The target is a PepSY domain-containing protein from Alphaproteobacteria.

Target sequence: MRKFALIALMAFATPALAEDVTMDSILGTTMQEVQASLTAMGYEVRKAEMEDGMIEVYFVRDGKMGEVYVNPQTGVVTKLELKS

Starting minibinder sequence: NPVPPVLIIAAVVILAKVPALRRAVRRYGGTGDEAALRALRRRAETIHQQLRAAMADFRQFLRRNPGNREARRLYDQLTRAKSLNWEAEVRLD

This is the structural model for those sequences.
Amino acid sequence: MRKFALIALMAFATPALAEDVTMDSILGTTMQEVQASLTAMGYEVRKAEMEDGMIEVYFVRDGKMGEVYVNPQTGVVTKLELKS
Amino acid sequence: NPVPPVLIIAAVVILAKVPALRRAVRRYGGTGDEAALRALRRRAETIHQQLRAAMADFRQFLRRNPGNREARRLYDQLTRAKSLNWEAEVRLD
């Protein structure tokens, strides 16, 4: 009888907590840091610019698009819009 | 102080460009016409910059006239239009 080897793909057994950007998020105080934070969450950054003294980033993930404003003094999200 | 007519005219003209771009993207999106797609991407970027410039002018006016409701309304319309213009640009990809 052949032995069946079960390959456990549970090496990533830590719970997969979906990290979504929210109005409480702290993303960073520079344009580069904010983009890196969103990329680390799995977002693809499409455009980043300064708008009225805020860091404004346009992004997509899983076919959904969004935009976020971040206060560069605190790193906190000040406006968030998610679109399908 | 009332909103200067030059700002109102600029806002109206620029605001009208966004639904026109959105219609063009719907018509030519997916056709494979690379020249048309390149032209639409340039047009979207031009509109984006025009919206930013108009929003900056309205911000300057609102700093001196913070209670002007018409200026606030037009600024909010320009802000929404910038988001819709980006949405159209993304659909060109």

Every structure and outcome described here is a computational prediction of the interface, and none comes from an experiment.

## Variant 1: A36L

A36 lies in helix 2 of the binder and has no persistent contact with the target. Replacing it with leucine is predicted to impair binding. L36 is also out of reach of the target, and although binder E87 gains a salt bridge to target K83, the variant ranks below the parent sequence and is discarded. The contacts do not explain the decline.

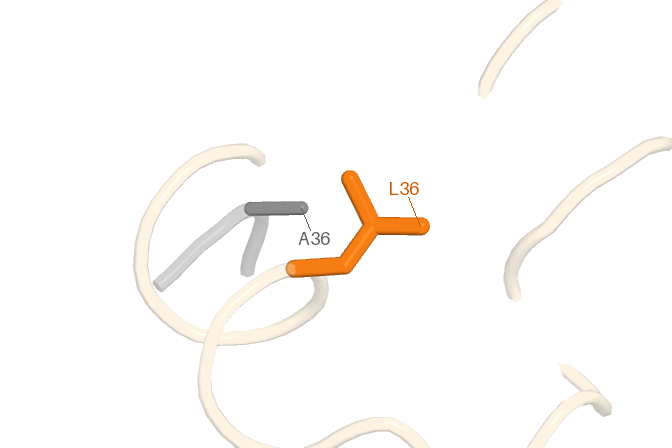
A36L, with no target residue near enough to draw; close-ups show the old side chain in gray, the new one in orange and target residues in blue. These views use one predicted model apiece and draw its polar contacts as dashes; some don't hold up in repeat predictions, and the text doesn't count them.

## Variant 2: H48V and K82R

Binder H48, in helix 2, hydrogen-bonds to target E49 and rests against target Y58. Binder K82, in helix 3, forms salt bridges with target E49 and E56 and a hydrogen bond to the same tyrosine. With both mutated, predicted binding is reduced, and the parent sequence is kept.

The variant cannot be placed reliably on the target. Valine has no side-chain hydrogen-bonding group, while arginine keeps the positive charge but presents it on a larger, flatter group. Either change could disturb this shared polar site.

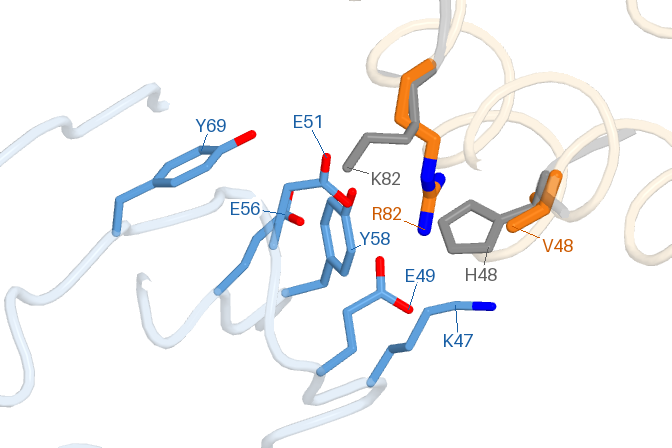
H48V and K82R overlaid on the parent pose, with target K47, E49, E51, E56, Y58 and Y69.

## Variant 3: E45I and E89H

E45 in helix 2 and E89 in helix 3 of the binder each form a salt bridge with target K47. The double mutant scores far below the parent sequence and is dropped. Its binding mode is uncertain. Neither isoleucine nor histidine carries a negative charge, so the target lysine probably loses its acidic partners, though the cost cannot be divided between the mutations.

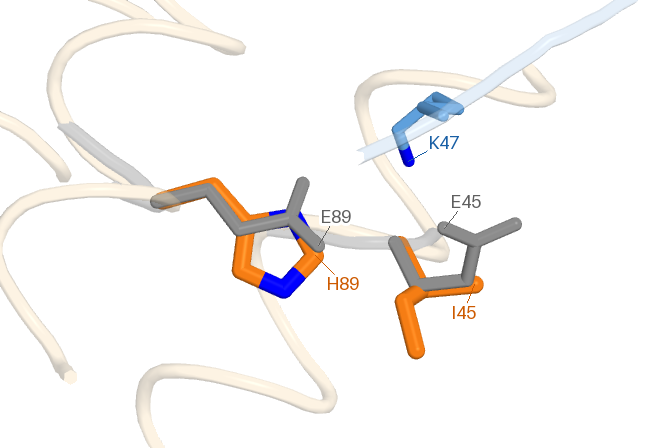
E45I and E89H superposed on the parent pose, beside target K47.

## Variant 4: R91Y

Binder R91, near the end of helix 3, only grazes target M65 and S84. Tyrosine here is predicted to diminish binding sharply, so the arginine stays. No well-defined complex emerges. The marginal contacts of R91 hardly account for so large an effect, and one possibility is that a rigid aromatic ring fits poorly at this edge of the interface.

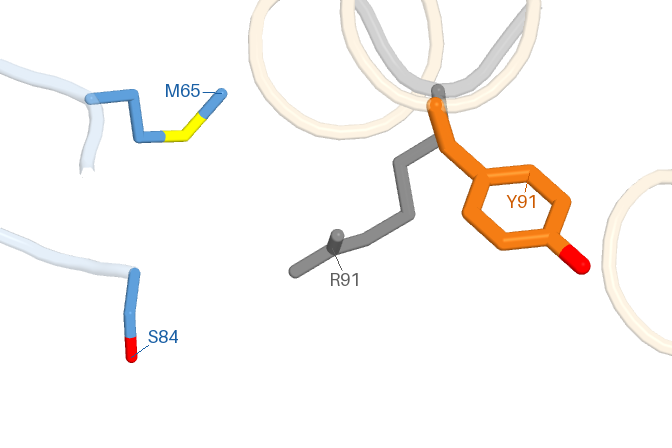
R91Y with target M65 and S84.

## Variant 5: E89M

This mutation replaces binder E89, which pairs with target K47, while leaving E45 in place. Predicted binding is reduced, and the variant is set aside. Its position on the target is no longer clear. Methionine is long and flexible but uncharged, which suggests that the carboxylate at position 89 matters and that E45 alone does not compensate for its loss.

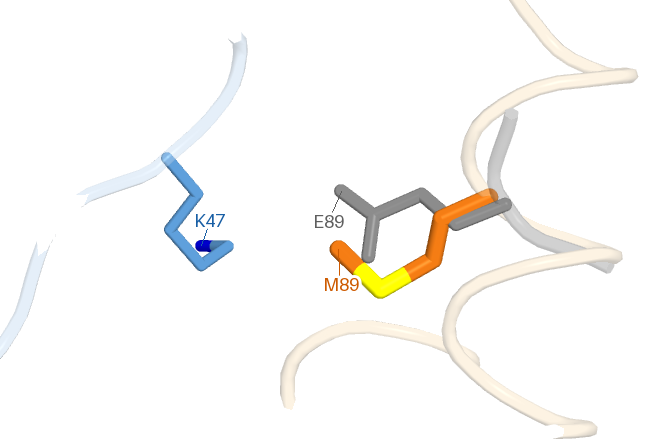
E89M next to target K47.

## Variant 6: R23E and R91E

Binder R23, in helix 1, makes no steady contact with the target, and R91 lightly brushes target M65 and S84. Reversing both charges leaves predicted binding essentially unchanged, and the parent sequence is retained.

Neither glutamate engages the target. A positive charge at position 91 thus appears dispensable, and the result with tyrosine more likely reflects the ring introduced than the arginine removed.

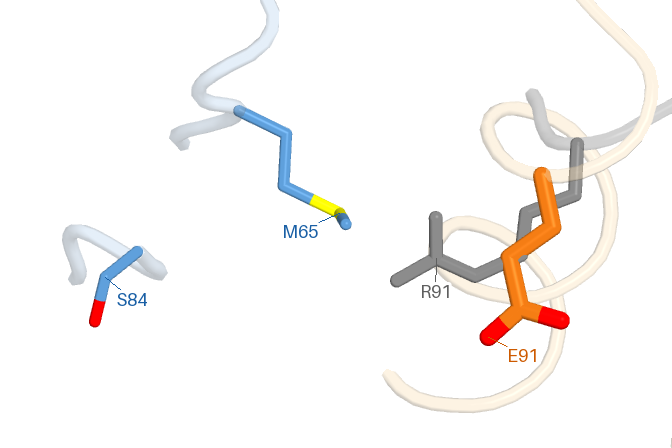
R91E with target M65 and S84.

## Variant 7: Y75E and L84M

Both binder residues lie in helix 3 at the margin of the interface, Y75 just reaching target D52 and L84 just reaching target K83. The variant scores below the parent sequence and is not carried forward.

No dependable binding geometry is obtained. A glutamate near target D52 could be repelled by the like charge, or methionine could alter the packing of helix 3. The paired mutations leave both explanations open.

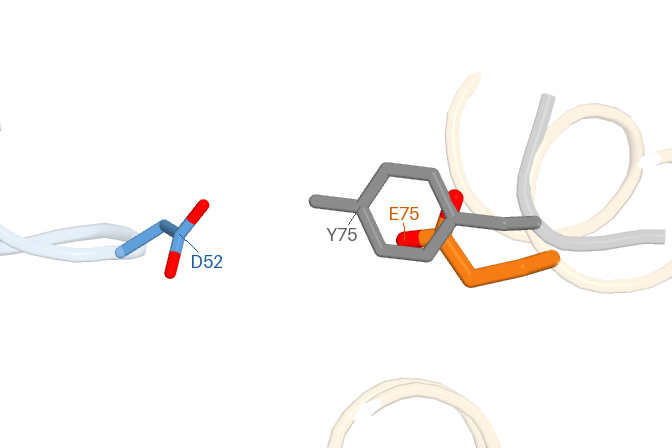
Y75E near target D52.

## Variant 8: R52Q

From helix 2, binder R52 lies against target E49, forms salt bridges with target E49 and E51, and donates a hydrogen bond to the backbone of target M50. Glutamine is predicted to impair binding severely, and R52 is kept.

The complex becomes poorly defined. Glutamine can still hydrogen-bond, but it is shorter and neutral. This single mutation suggests that the acidic stretch of the target strand needs the charge and reach that arginine supplies.

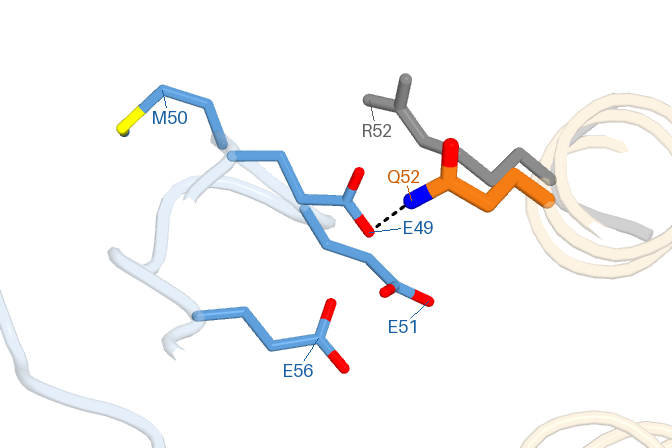
R52Q with target E49, M50, E51 and E56.

## Variant 9: K82Q and E89R

These mutations alter helix 3 of the binder, where K82 interacts with target E49, E56 and Y58, and E89 pairs with target K47. The result is a large reduction in predicted binding, and the parent sequence stands.

The variant has no reliable docked position. Q82 would leave the target glutamates without a nearby counter-charge, and R89 would set a positive charge against a lysine. Both are plausible liabilities, although neither is tested alone here.

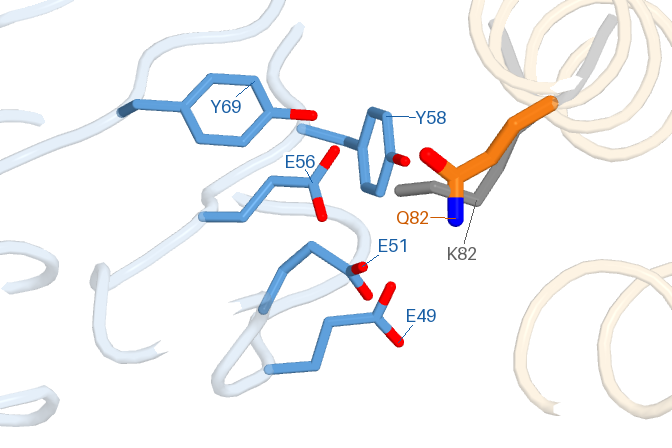
K82Q laid onto the parent pose, with target E49, E51, E56, Y58 and Y69.

## Variant 10: Y75G and R91K

Binder Y75 makes only glancing contact with target D52, as R91 does with target M65 and S84. This variant scores about level with the parent sequence and does not replace it.

Neither G75 nor K91 has a lasting target contact, and binder K82 loses its salt bridge to target E49 without an evident net cost. The ring at position 75 seems unnecessary, so its removal is unlikely to explain variant 7. Position 91 again accepts a flexible, charged side chain.

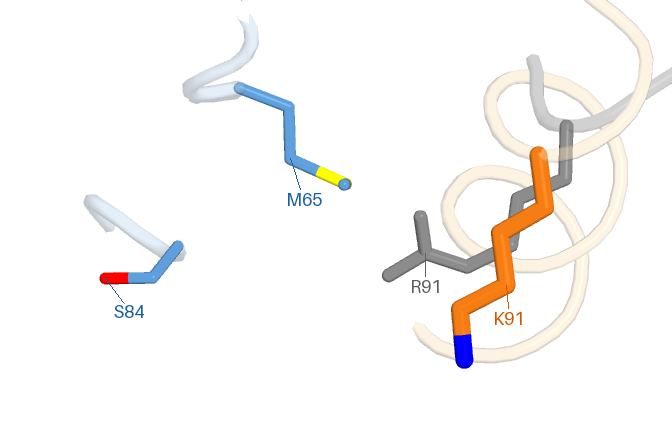
R91K with target M65 and S84.

## Variant 11: L37A and M55K

In helix 2 of the binder, L37 has no steady target contact and M55 sits at the fringe of target E51. Together the mutations are predicted to boost binding, and this variant becomes the parent sequence.

K55 forms a salt bridge with target E51, A37 remains away from the target, and binder S83 gains a hydrogen bond to target E81. Replacing a neutral side chain with a cation beside a glutamate is the most direct explanation, but a contribution from L37A cannot be excluded.

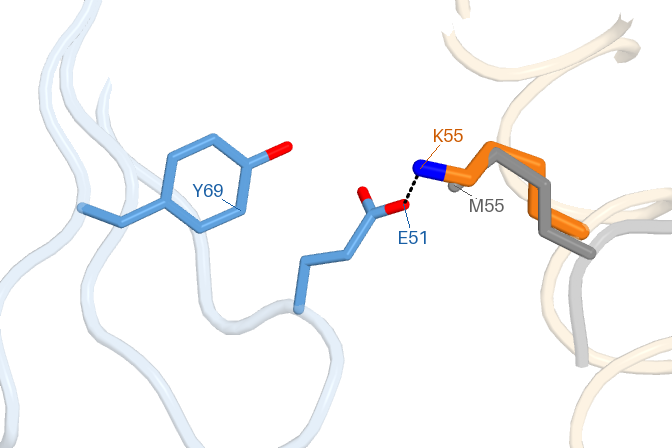
M55K with target E51 and Y69.

## Variant 12: L15N and G29R

Binder L15, in helix 1, and G29, in a loop, both lack stable target contacts. Mutating them is predicted to diminish binding relative to the new parent sequence, which is kept.

The new residues do not reach the target either, yet the interface shifts. Binder K82 gains packing against target E51 but loses its hydrogen bond to target Y58, H48 no longer rests on that tyrosine, and R52 releases the backbone of target M50. Losing a hydrophobic helix residue or a flexible loop glycine may change how the binder supports its contact helices.

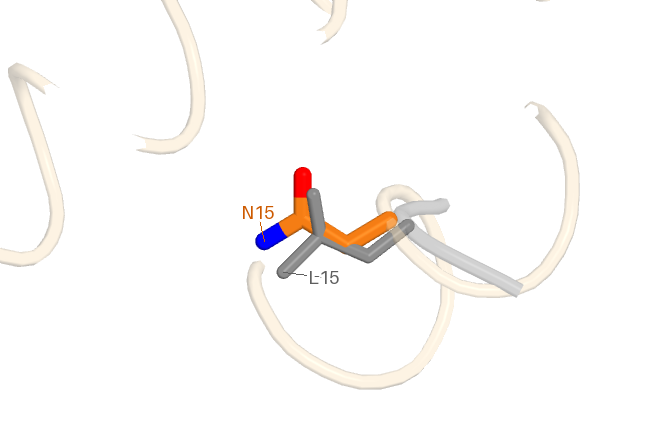
L15N, with no target residue close enough to be shown.

## Variant 13: R59L

Binder R59, in helix 2, both packs against and forms a salt bridge with D52, in a loop of the target. With leucine, predicted binding is about the same, and the mutation is not adopted at this step. L59 preserves the packing and gives up the charge pair. That salt bridge may be worth little because it lies at the periphery, where water can screen the charges.

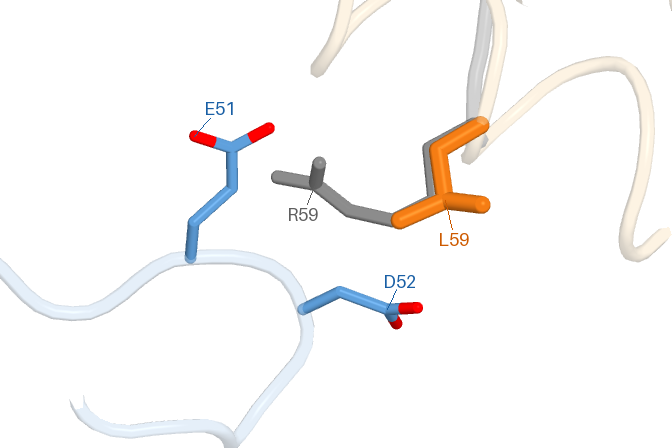
R59L with target E51 and D52.

## Variant 14: V12T and R59L

R59L, at the binder arginine that pairs with and lies against target D52, is now combined with mutation of V12, a helix 1 residue with no persistent target contact. Predicted binding is improved, and both mutations enter the parent sequence.

L59 again packs against target D52, which now gains a salt bridge from binder R63. T12 stays clear of the target. Since R59L alone is neutral, the gain appears to require V12T, by itself or in combination. How threonine acts from outside the interface is not evident.

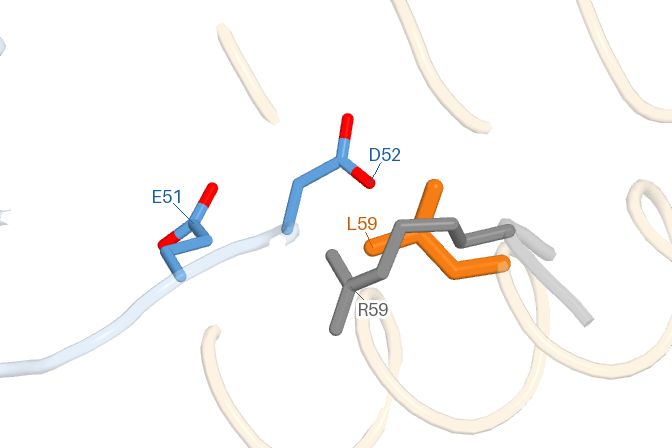
R59L in the V12T background, with target E51 and D52.

## Variant 15: E45R and L59R

Binder E45 forms a salt bridge with target K47, and L59 rests against target D52. With arginine at both positions, the variant scores far below the parent sequence and is discarded.

R45 makes no steady target contact. R59 keeps the packing and restores its salt bridge to target D52, while binder R63 loses its own. Binder S83 gains a hydrogen bond to target K83, and W86 loses contact with target V60. Charge reversal beside target K47 is the likelier cause, since arginine and leucine at position 59 perform alike in variant 13, although E45R is not isolated.

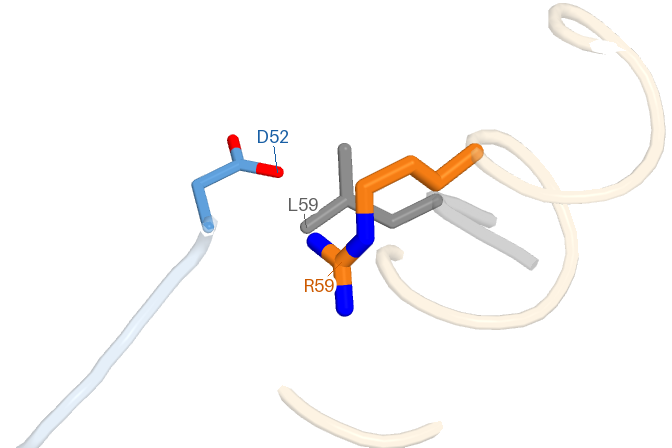
L59R beside target D52.

## Variant 16: W86F

Binder W86, in helix 3, lies across the target strands, contacting R46, K47, Y58, V60 and M65. Phenylalanine is predicted to improve binding and is carried forward.

F86 retains all of these contacts except the one with target V60. The smaller ring may sit more comfortably among the target tyrosine, the methionine and the aliphatic stems of the basic residues. The contacts alone do not establish the reason.

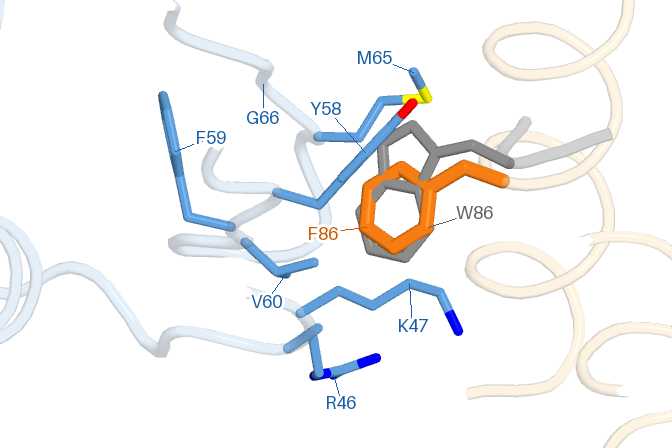
W86F with target R46, K47, Y58, F59, V60, M65 and G66.

## Final design and interface preferences

Variant 16 is the best design overall. It carries V12T, L37A, M55K, R59L and W86F, has a confidently modelled interface, and scores far above the starting design.

Final sequence: NPVPPVLIIAATVILAKVPALRRAVRRYGGTGDEAAARALRRRAETIHQQLRAAKADFLQFLRRNPGNREARRLYDQLTRAKSLNFEAEVRLD

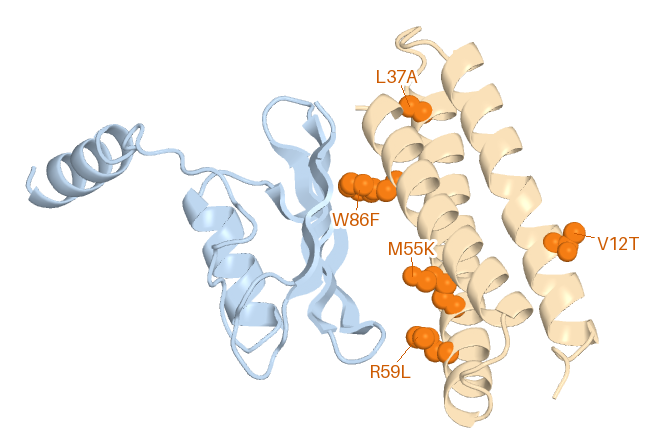
The final complex, with the target in pale blue, the binder in pale orange and side chains that differ from the start as orange spheres.

The predictions favor a binder whose helices 2 and 3 match the charges on the target strands. Target E49, E51 and E56 call for cations, supplied by binder R52, K55 and K82, with the clearest evidence for R52. Target K47 calls for carboxylates at binder positions 45 and 89. Binder D93 and E87 also pair with target R46 and K83, and S83 hydrogen-bonds to target E67, though these positions are untested.

Between the charged regions, the surface around target Y58 and M65 favors phenylalanine over tryptophan at binder position 86. Binder V90 covers target V60, and H48 combines packing on target Y58 with a hydrogen bond to target E49. Leucine suffices at position 59, next to target D52.

The predictions argue against neutralizing R52, removing or reversing the acidic charges facing target K47, changing H48 and K82 together, and placing tyrosine at position 91. Positions away from the target also need care, since mutations there accompany both gains and losses in predicted binding.